Varying a minibinder against GrpE

The binder in this series covered two neighbouring surfaces of GrpE, the nucleotide exchange factor for the chaperone DnaK, here from Hyphomicrobiales. One was a helical stretch of charged and polar side chains. The other was a set of strands and a loop bearing methionine, phenylalanine and leucine.

The target sequence: MANDMEHDGQRAETAPETDVKPEARAEDNAVALASLITERDELKDRVLRTLAEMENLRRRTEREVADARTYAVTNFARDMLNAADNIRRALESVPAEAASTAEGPLKALIDGIELTERDLAKTLERHGVKLIEPQGQRFDPNRHQAMFEVPNAEVPNGTVVQVMQSGYVIGDRVLRPALVGVAKGGPKAAANPADAA

The starting binder, 90 residues long: SNHNVSPEERARFERDLAGLIAELKGDLSDDPSEEELQAILDKVQAFVKGLNEDLAEEALIKILKELMYALNPDNRQVLIRLWRERFDVQ

Folding the sequences together gives this model.
């Protein structure tokens, strides 16, 4: 049988539950309820933060997978640019007059190399690797590297007038900048004066 | 236009340039050091100092193309940096 606990004036009171004041029991229940509400609110906040973190991870993972698919061939494509450059070099080794008058086996060779160049370009494009076309454009330090300043009075300063090496992009990234010669000694870069001509 | 490049001067330029390009390609190892590339640029700079401005520009363009074709991509990046520093290109 549990001993009655005497309240007032005795600090070691351990009265049975039948001696506890209704207000004291209600206060104990209110404290317990407040603690449970606090815990529930903390758990609810934790669930909401966890759900937000899961959604952020999902979006990041989807982006990472999409990027991995887009850029998976980057190193291979960069290495293949040597082949593209060598094909262009081979075509440039034939003087334009000789190429235009070529007949027989030489013409067949030139035509085959030109076809190979076009097919390589198409294959690269299927994998997101595209040629930068800088001729006649304003110099862009994100896509071009200038190797020479070329006197040219007929175009604005900073216009690309020579292409030393083709540049390429893969998706949104520059795989390799174009190496270019840029004009100097002409009008300052402004609204397109060449379009007015 | 170029006022004063005679056919004889033109032929000499083309011969000398072809000889230089052959020498430079022979100087290149398979994986040239930055020091080796600097030595090559010393020869390029010395060659163009003896030329009028139009011939010097033509020589620089042709030499750069030939060096770029001879180098692997990593060494090209080193060459590009050294070239821009040597010839003051931005």
């Amino acid at each position: 049988m549990a001993n009655d606990m005497e309240h007032d004036g005795q600090r070691a009171e351990t009265a049975p539950e039948t001696d506890v004041k209704p207000e004291a029991r209600a206060e104990d229940n209110a404290v317990a309820l407040a603690s449970l509400i606090t815990e529930r609110d903390e758990l609810k906040d934790r669930v909401l933060r966890t759900l937000a973190e899961m959604e952020n991870l999902r979006r990041r993972t989807e982006r990472e997978v999409a990027d991995a698919r887009t850029y998976a061939v980057t190193n291979f494509a960069r290495d293949m640019l040597n082949a593209a450059d060598n094909i262009r070099r081979a075509l440039e080794s034939v003087p334009a007059e000789a190429a235009s008058t070529a007949e027989g086996p030489l013409k067949a060779l030139i035509d085959g190399i030109e076809l190979t160049e076009r097919d390589l370009a198409k294959t690269l494009e299927r994998h997101g690797v595209k040629l930068i076309e800088p001729q006649g454009q304003r110099f862009d330090p994100n896509r071009h590297q200038a190797m020479f300043e070329v006197p040219n009075a007929e175009v604005p300063n900073g216009t690309v007038v020579q292409v030393m090496q083709s540049g390429y992009v893969i998706g949104d990234r520059v795989l390799r900048p174009a190496l270019v010669g840029v004009a100097k000694g002409g009008p300052k870069a402004a609204a397109n004066p060449a379009d007015a001509a | 236009s170029n006022h004063n490049v005679s056919p004889e001067e033109r032929a000499r330029f083309e011969r000398d340039l072809a000889g230089l390009i052959a020498e430079l390609k022979g100087d290149l190892s398979d994986d040239p050091s930055e020091e080796e590339l600097q030595a090559i640029l010393d020869k390029v700079q010395a060659f163009v100092k003896g030329l009028n401005e139009d011939l010097a520009e033509e020589a620089l363009i042709k030499i750069l193309k030939e060096l770029m074709y001879a180098l692997n991509p990593d060494n090209r990046q080193v060459l590009i940096r050294l070239w821009r520093e040597r010839f003051d290109v931005q």

The binder faced GrpE mainly with its third and fourth helices and the tail loop after them. Each mutant was built on the running best, initially the starting binder, and compared with it. All structures and outcomes here were predicted by computer, and none was checked in the lab.

The first mutant was R76Q + V89P. In the fourth helix, R76 had hydrogen-bonded to GrpE's N82 and formed a salt bridge with its D85, while V89 in the tail lay against the target's A146 and M147. Predicted binding was essentially unchanged. Q76 bonded to GrpE's Q165 and P89 met its E149, perhaps offsetting the lost contacts.

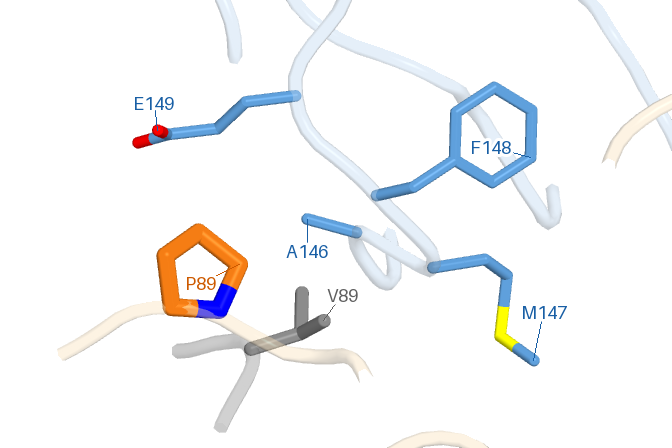
V89P beside GrpE's A146, M147, F148 and E149, with the old side chain gray, the new one orange and target residues blue. Dashes in these pictures mark polar contacts in a single prediction; the description keeps to bonds found in a majority of the models.

I61A + W83F changed a third-helix isoleucine that touched GrpE's F148 and M164, and a fourth-helix tryptophan that touched its M147 and F148 and hydrogen-bonded to the M147 backbone. The mutant underperformed in silico and could not be placed reliably. Phenylalanine lacks the ring NH needed for that bond, a possible cause.

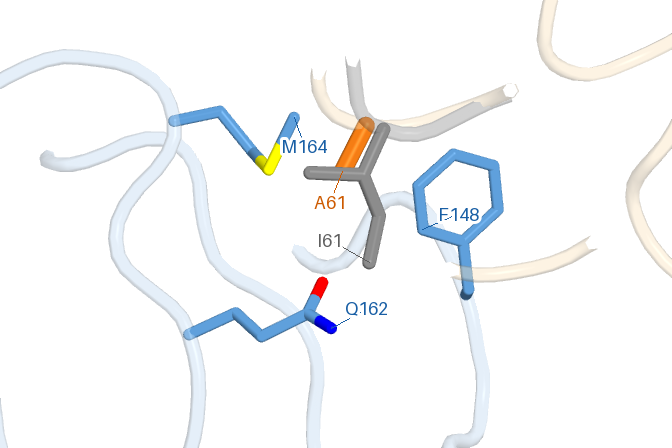
I61A with GrpE's F148, Q162 and M164.

In Y69Q + V89I, the tail valine changed along with a third-helix tyrosine that rested on GrpE's R89 and hydrogen-bonded to its E92. The result was level by the score. The binder shifted, but Q69 still met the target's R89 and I89 added its F148, suggesting that the E92 bond was dispensable.

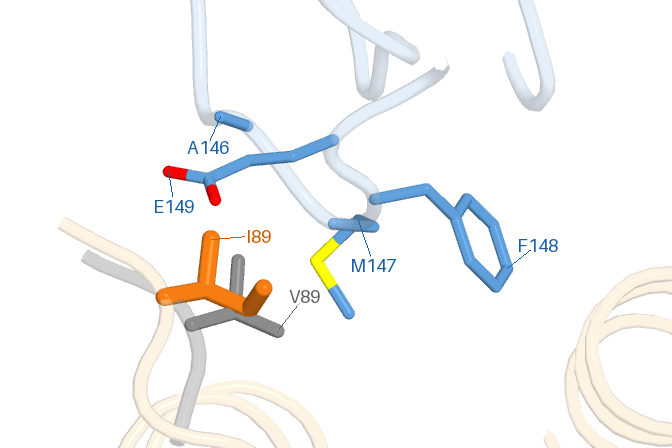
V89I with GrpE's A146, M147, F148 and E149.

I61S + I80A shortened two isoleucines, one against GrpE's F148 and M164, the other reaching from the fourth helix to its M147 and L179. The modelled interface held steady. S61 kept the target's F148 and hydrogen-bonded to its Q162, possibly compensating for lost packing, while A80 retained M147.

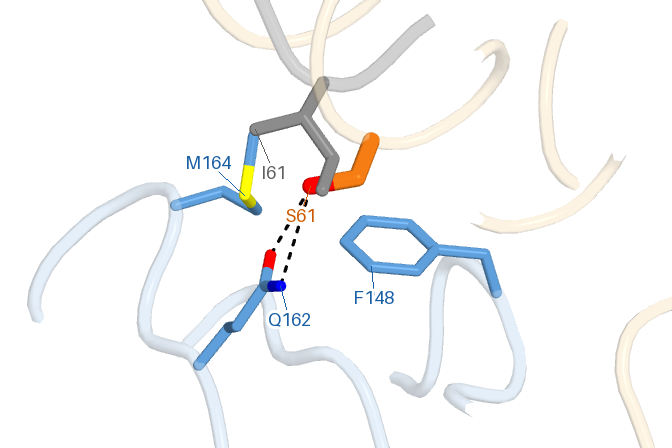
I61S with GrpE's F148, Q162 and M164.

E66R + Q77Y replaced a third-helix glutamate paired with GrpE's R89 and a fourth-helix glutamine that grazed its Q145. Computed binding hardly moved. Neither new side chain made a lasting contact, so the salt bridge apparently contributed little.

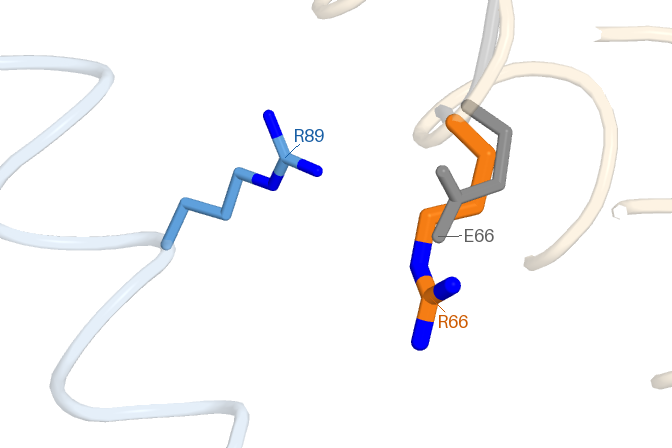
E66R with GrpE's R89.

I61A + R84Q altered the isoleucine over GrpE's F148 and M164, and a fourth-helix arginine that lay on its M147 and bonded to its A146 backbone. The mutant matched the running best in silico. Both replacements kept those contacts, which may explain the tolerance, although the binder's L60 and W83 lost the target's F148.

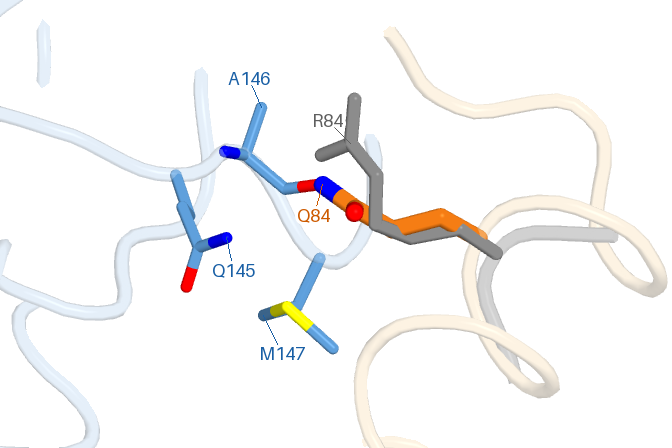
R84Q with GrpE's Q145, A146 and M147.

Y69F + V89T removed the hydroxyl from the tyrosine bonded to GrpE's E92 and introduced one where valine touched its A146 and M147. The pair was predicted to weaken binding, and no dependable structure emerged. A polar threonine may have suited that nonpolar contact poorly, though its effect was not isolated.

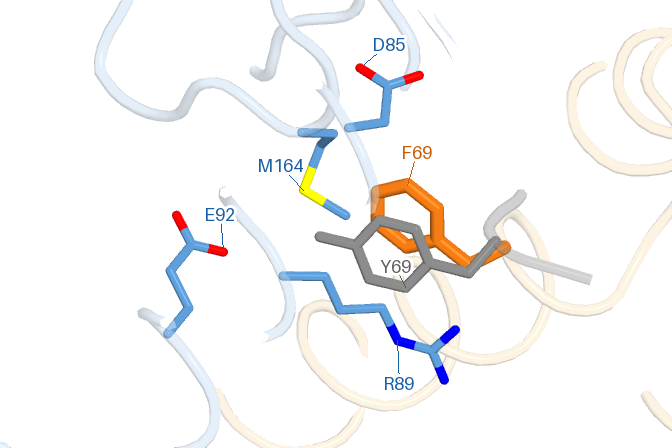
Y69F with GrpE's D85, R89, E92 and M164.

E57K + L64V lay in the third helix, where E57 skimmed GrpE's E149, V150 and P151, and L64 nestled among its M147, F148 and M164. By the score, it was a tie. V64 kept only the target's M147, while K57 reached its P151, so a loss and a gain may have cancelled.

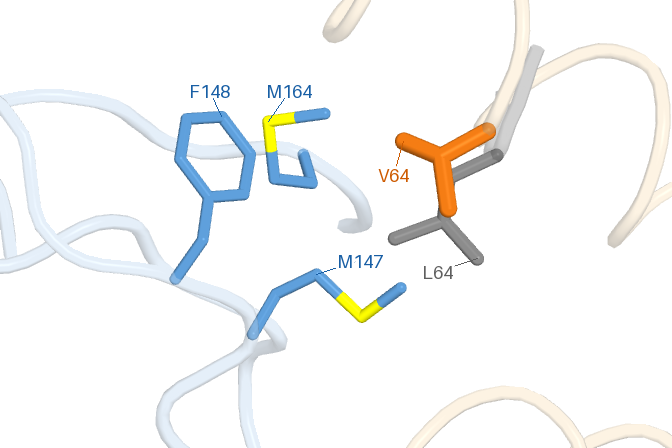
L64V with GrpE's M147, F148 and M164.

I80T + R84M changed two residues on GrpE's M147, the first also touching its L179 and the second bonding to its A146 backbone. The modelled interface deteriorated, leaving the binder's position uncertain. Threonine is more polar than isoleucine, and methionine's side chain cannot donate a hydrogen bond, so either could have been responsible.

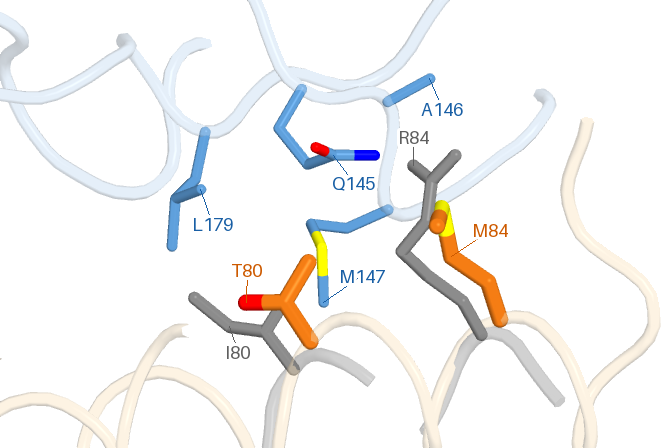
I80T + R84M with GrpE's Q145, A146, M147 and L179.

Y69E + W83M replaced the tyrosine at GrpE's R89 and E92 and the tryptophan at its M147 and F148. This mutant was inferior by the score and gave no trustworthy contacts. Plausible causes were a negative charge near the target's D85 and E92, and loss of the tryptophan's ring and hydrogen bond.

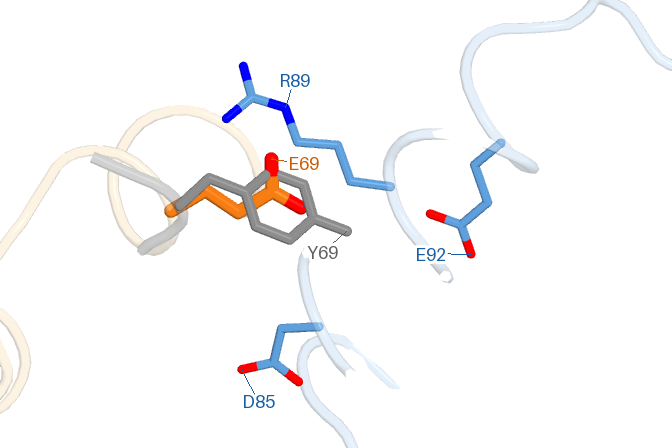
Y69E with GrpE's D85, R89 and E92.

Y69F + R76S changed two residues facing the target's helix, where Y69 bonded to GrpE's E92 and R76 to its N82 and D85. Predicted binding stayed about the same. F69 lay on the target's D85 and R89, and S76 had no stable partner. Those polar bonds seemed optional, which cast more suspicion on V89T in the earlier pairing.

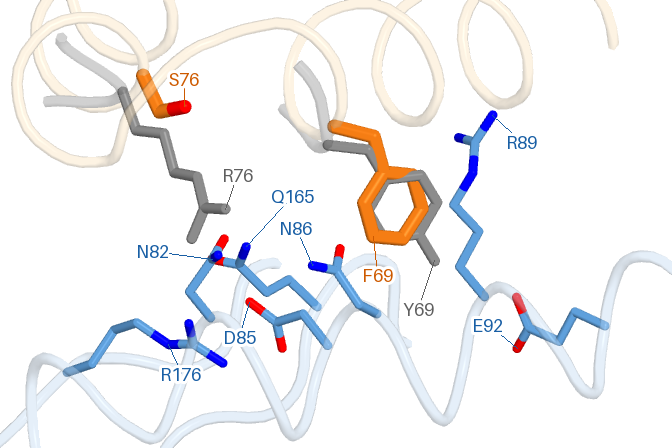
Y69F + R76S with GrpE's N82, D85, R89, E92 and nearby residues.

I80L + V89M exchanged nonpolar residues for others, at the isoleucine on GrpE's M147 and L179 and the valine on its A146 and M147. The changes were predicted to diminish binding, with no reliable placement. Since alanine had been tolerated at binder position 80, shape may have mattered more than hydrophobic bulk.

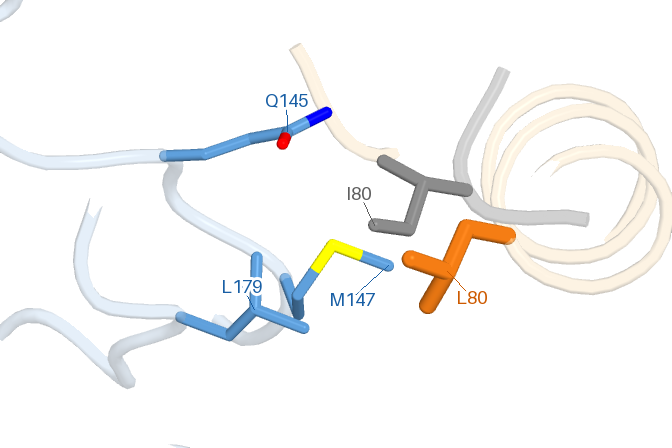
I80L with GrpE's Q145, M147 and L179.

I61F + W83F put phenylalanine in place of the isoleucine at GrpE's F148 and M164 and the tryptophan at its M147 and F148. The mutant underperformed in silico, and its contacts were unresolved. Every mutant lacking W83 had fallen behind, suggesting a need for tryptophan, although it was never changed alone.

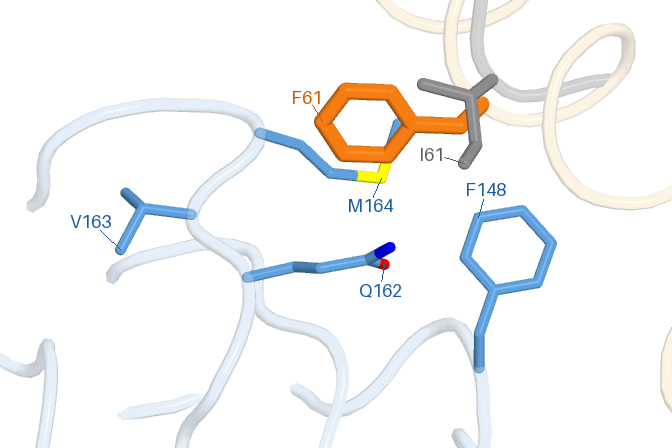
I61F with GrpE's F148, Q162, V163 and M164.

L64R + R84K replaced the leucine among GrpE's M147, F148 and M164 and the arginine bonded to its A146 backbone. By the score it was inferior, and no convincing complex formed. Burying a charge among nonpolar side chains was a likely cost, though R84K may have contributed.

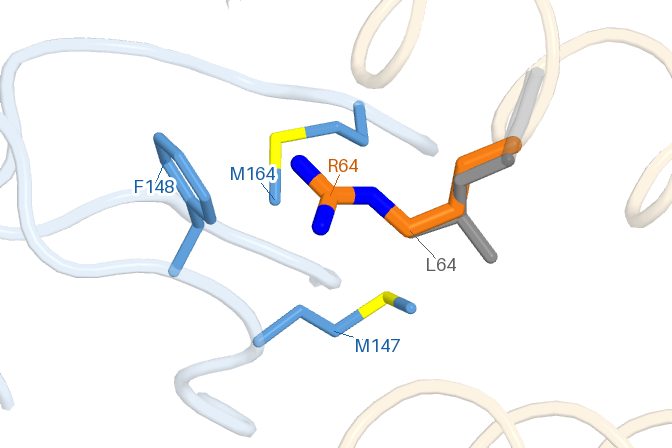
L64R with GrpE's M147, F148 and M164.

D88G + V89P altered the tail, where D88 had no regular partner and V89 touched GrpE's A146 and M147. The pair was predicted to boost binding greatly and became the running best. G88 brushed the target's M147 and F148, and P89 lay across its A146, F148 and E149, while the binder's L60 and W83 left F148. V89P had brought no gain alongside R76Q, so flexible glycine may have helped the rigid proline settle, or removing the aspartate may itself have helped.

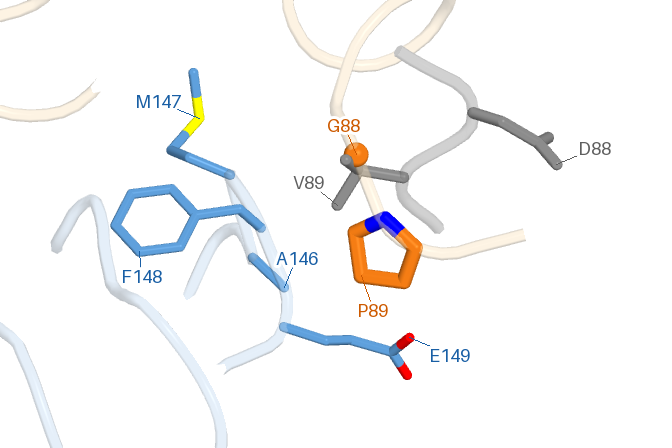
D88G + V89P with GrpE's A146, M147, F148 and E149.

On that background, K25Y + L64K replaced a first-helix lysine near GrpE's similarly charged R89 and the leucine on its M147 and M164. The modelled interface deteriorated sharply, with no credible placement, and the mutant was dropped. As with L64R, a charge facing the methionines was the likeliest explanation, though neither was tested alone.

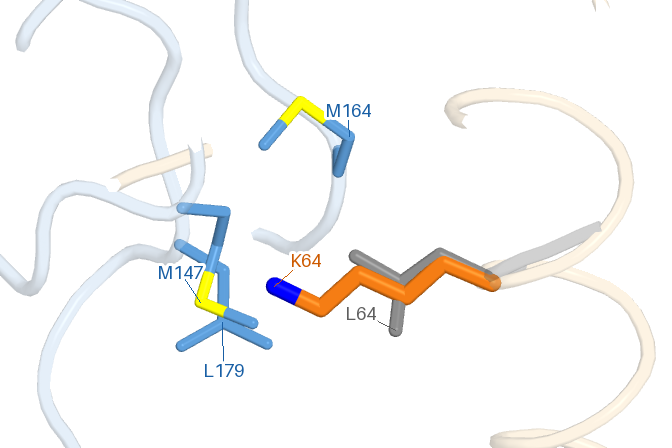
L64K laid onto the earlier design's pose, with GrpE's M147, M164 and L179.

I61G + L64F changed neighbours on the third helix, where I61 touched GrpE's F148, Q162 and M164, and L64 its M147 and M164. The mutant outperformed the running best in silico and replaced it. G61 made only slight contact, while F64 kept both methionines and added the target's L179. The binder's E57 gained a backbone hydrogen bond with GrpE's Q162, and L60 and W83 met the target's F148 and M164 respectively, though P89 lost F148. Glycine may have made room for the larger ring.

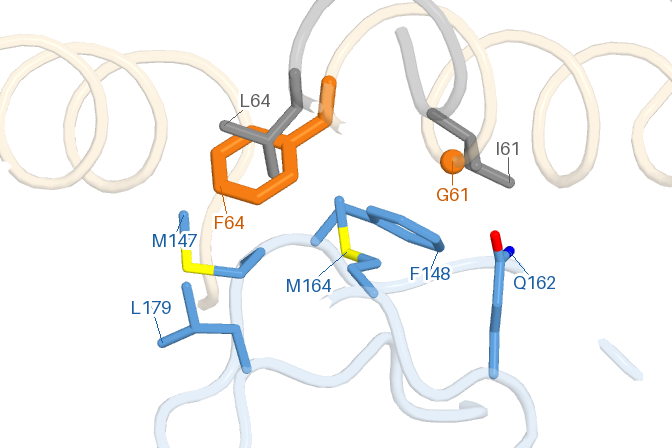
I61G + L64F with GrpE's M147, F148, Q162, M164 and L179.

D54Y + E57A sat earlier in that helix. D54 had no consistent contact, while E57 now touched GrpE's F148 and V150 as well as its Q162. The pair was predicted to strengthen binding and was carried forward. Y54 lay against the target's P151 and A57 kept its V150, although the binder's W83 lost M164 and G88 lost a backbone bond with M147. Aromatic rings often sit well on proline, and removing two acids near GrpE's E149 may also have helped.

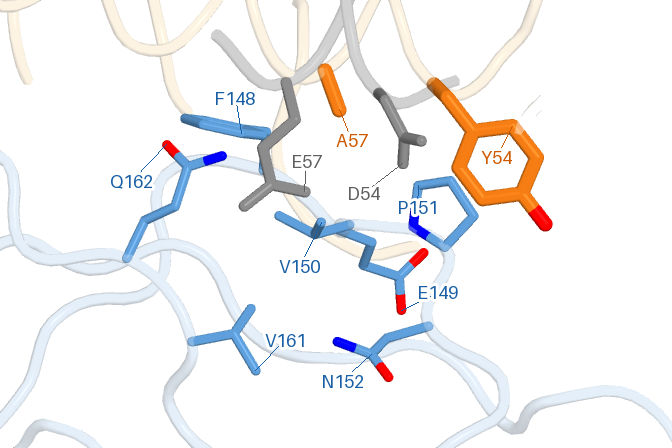
D54Y + E57A with GrpE's F148, E149, V150, P151, Q162 and nearby residues.

The overall best carried D54Y + E57A + I61G + L64F + D88G + V89P. It was far superior to the start by the score, with a confidently predicted interface.

Its sequence: SNHNVSPEERARFERDLAGLIAELKGDLSDDPSEEELQAILDKVQAFVKGLNEYLAAEALGKIFKELMYALNPDNRQVLIRLWRERFGPQ

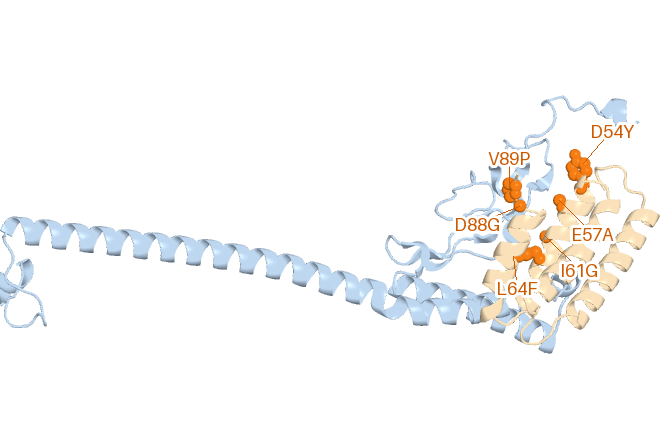
The final complex, with GrpE pale blue, the binder pale orange and side chains that differ from the start as orange spheres.

The predictions favored a binder that covered GrpE's M147, F148, M164 and L179 with well-fitting nonpolar side chains: leucine at binder position 60, phenylalanine at 64 paired with glycine at 61, isoleucine at 80 and tryptophan at 83. Arginine or glutamine at 84 supplied a hydrogen bond to the target's A146 backbone. At the edges, they favored glycine and proline at 88 and 89, and tyrosine at 54 with alanine at 57 over GrpE's P151 and V150.

Binder positions 66, 69 and 76, facing the target's helix, could give up their polar bonds at little predicted cost. The choices to avoid, all inferred from paired changes, were a positive charge at 64 and the loss of W83, and more tentatively glutamate at 69, threonine or leucine at 80, methionine or lysine at 84, and threonine or methionine at 89.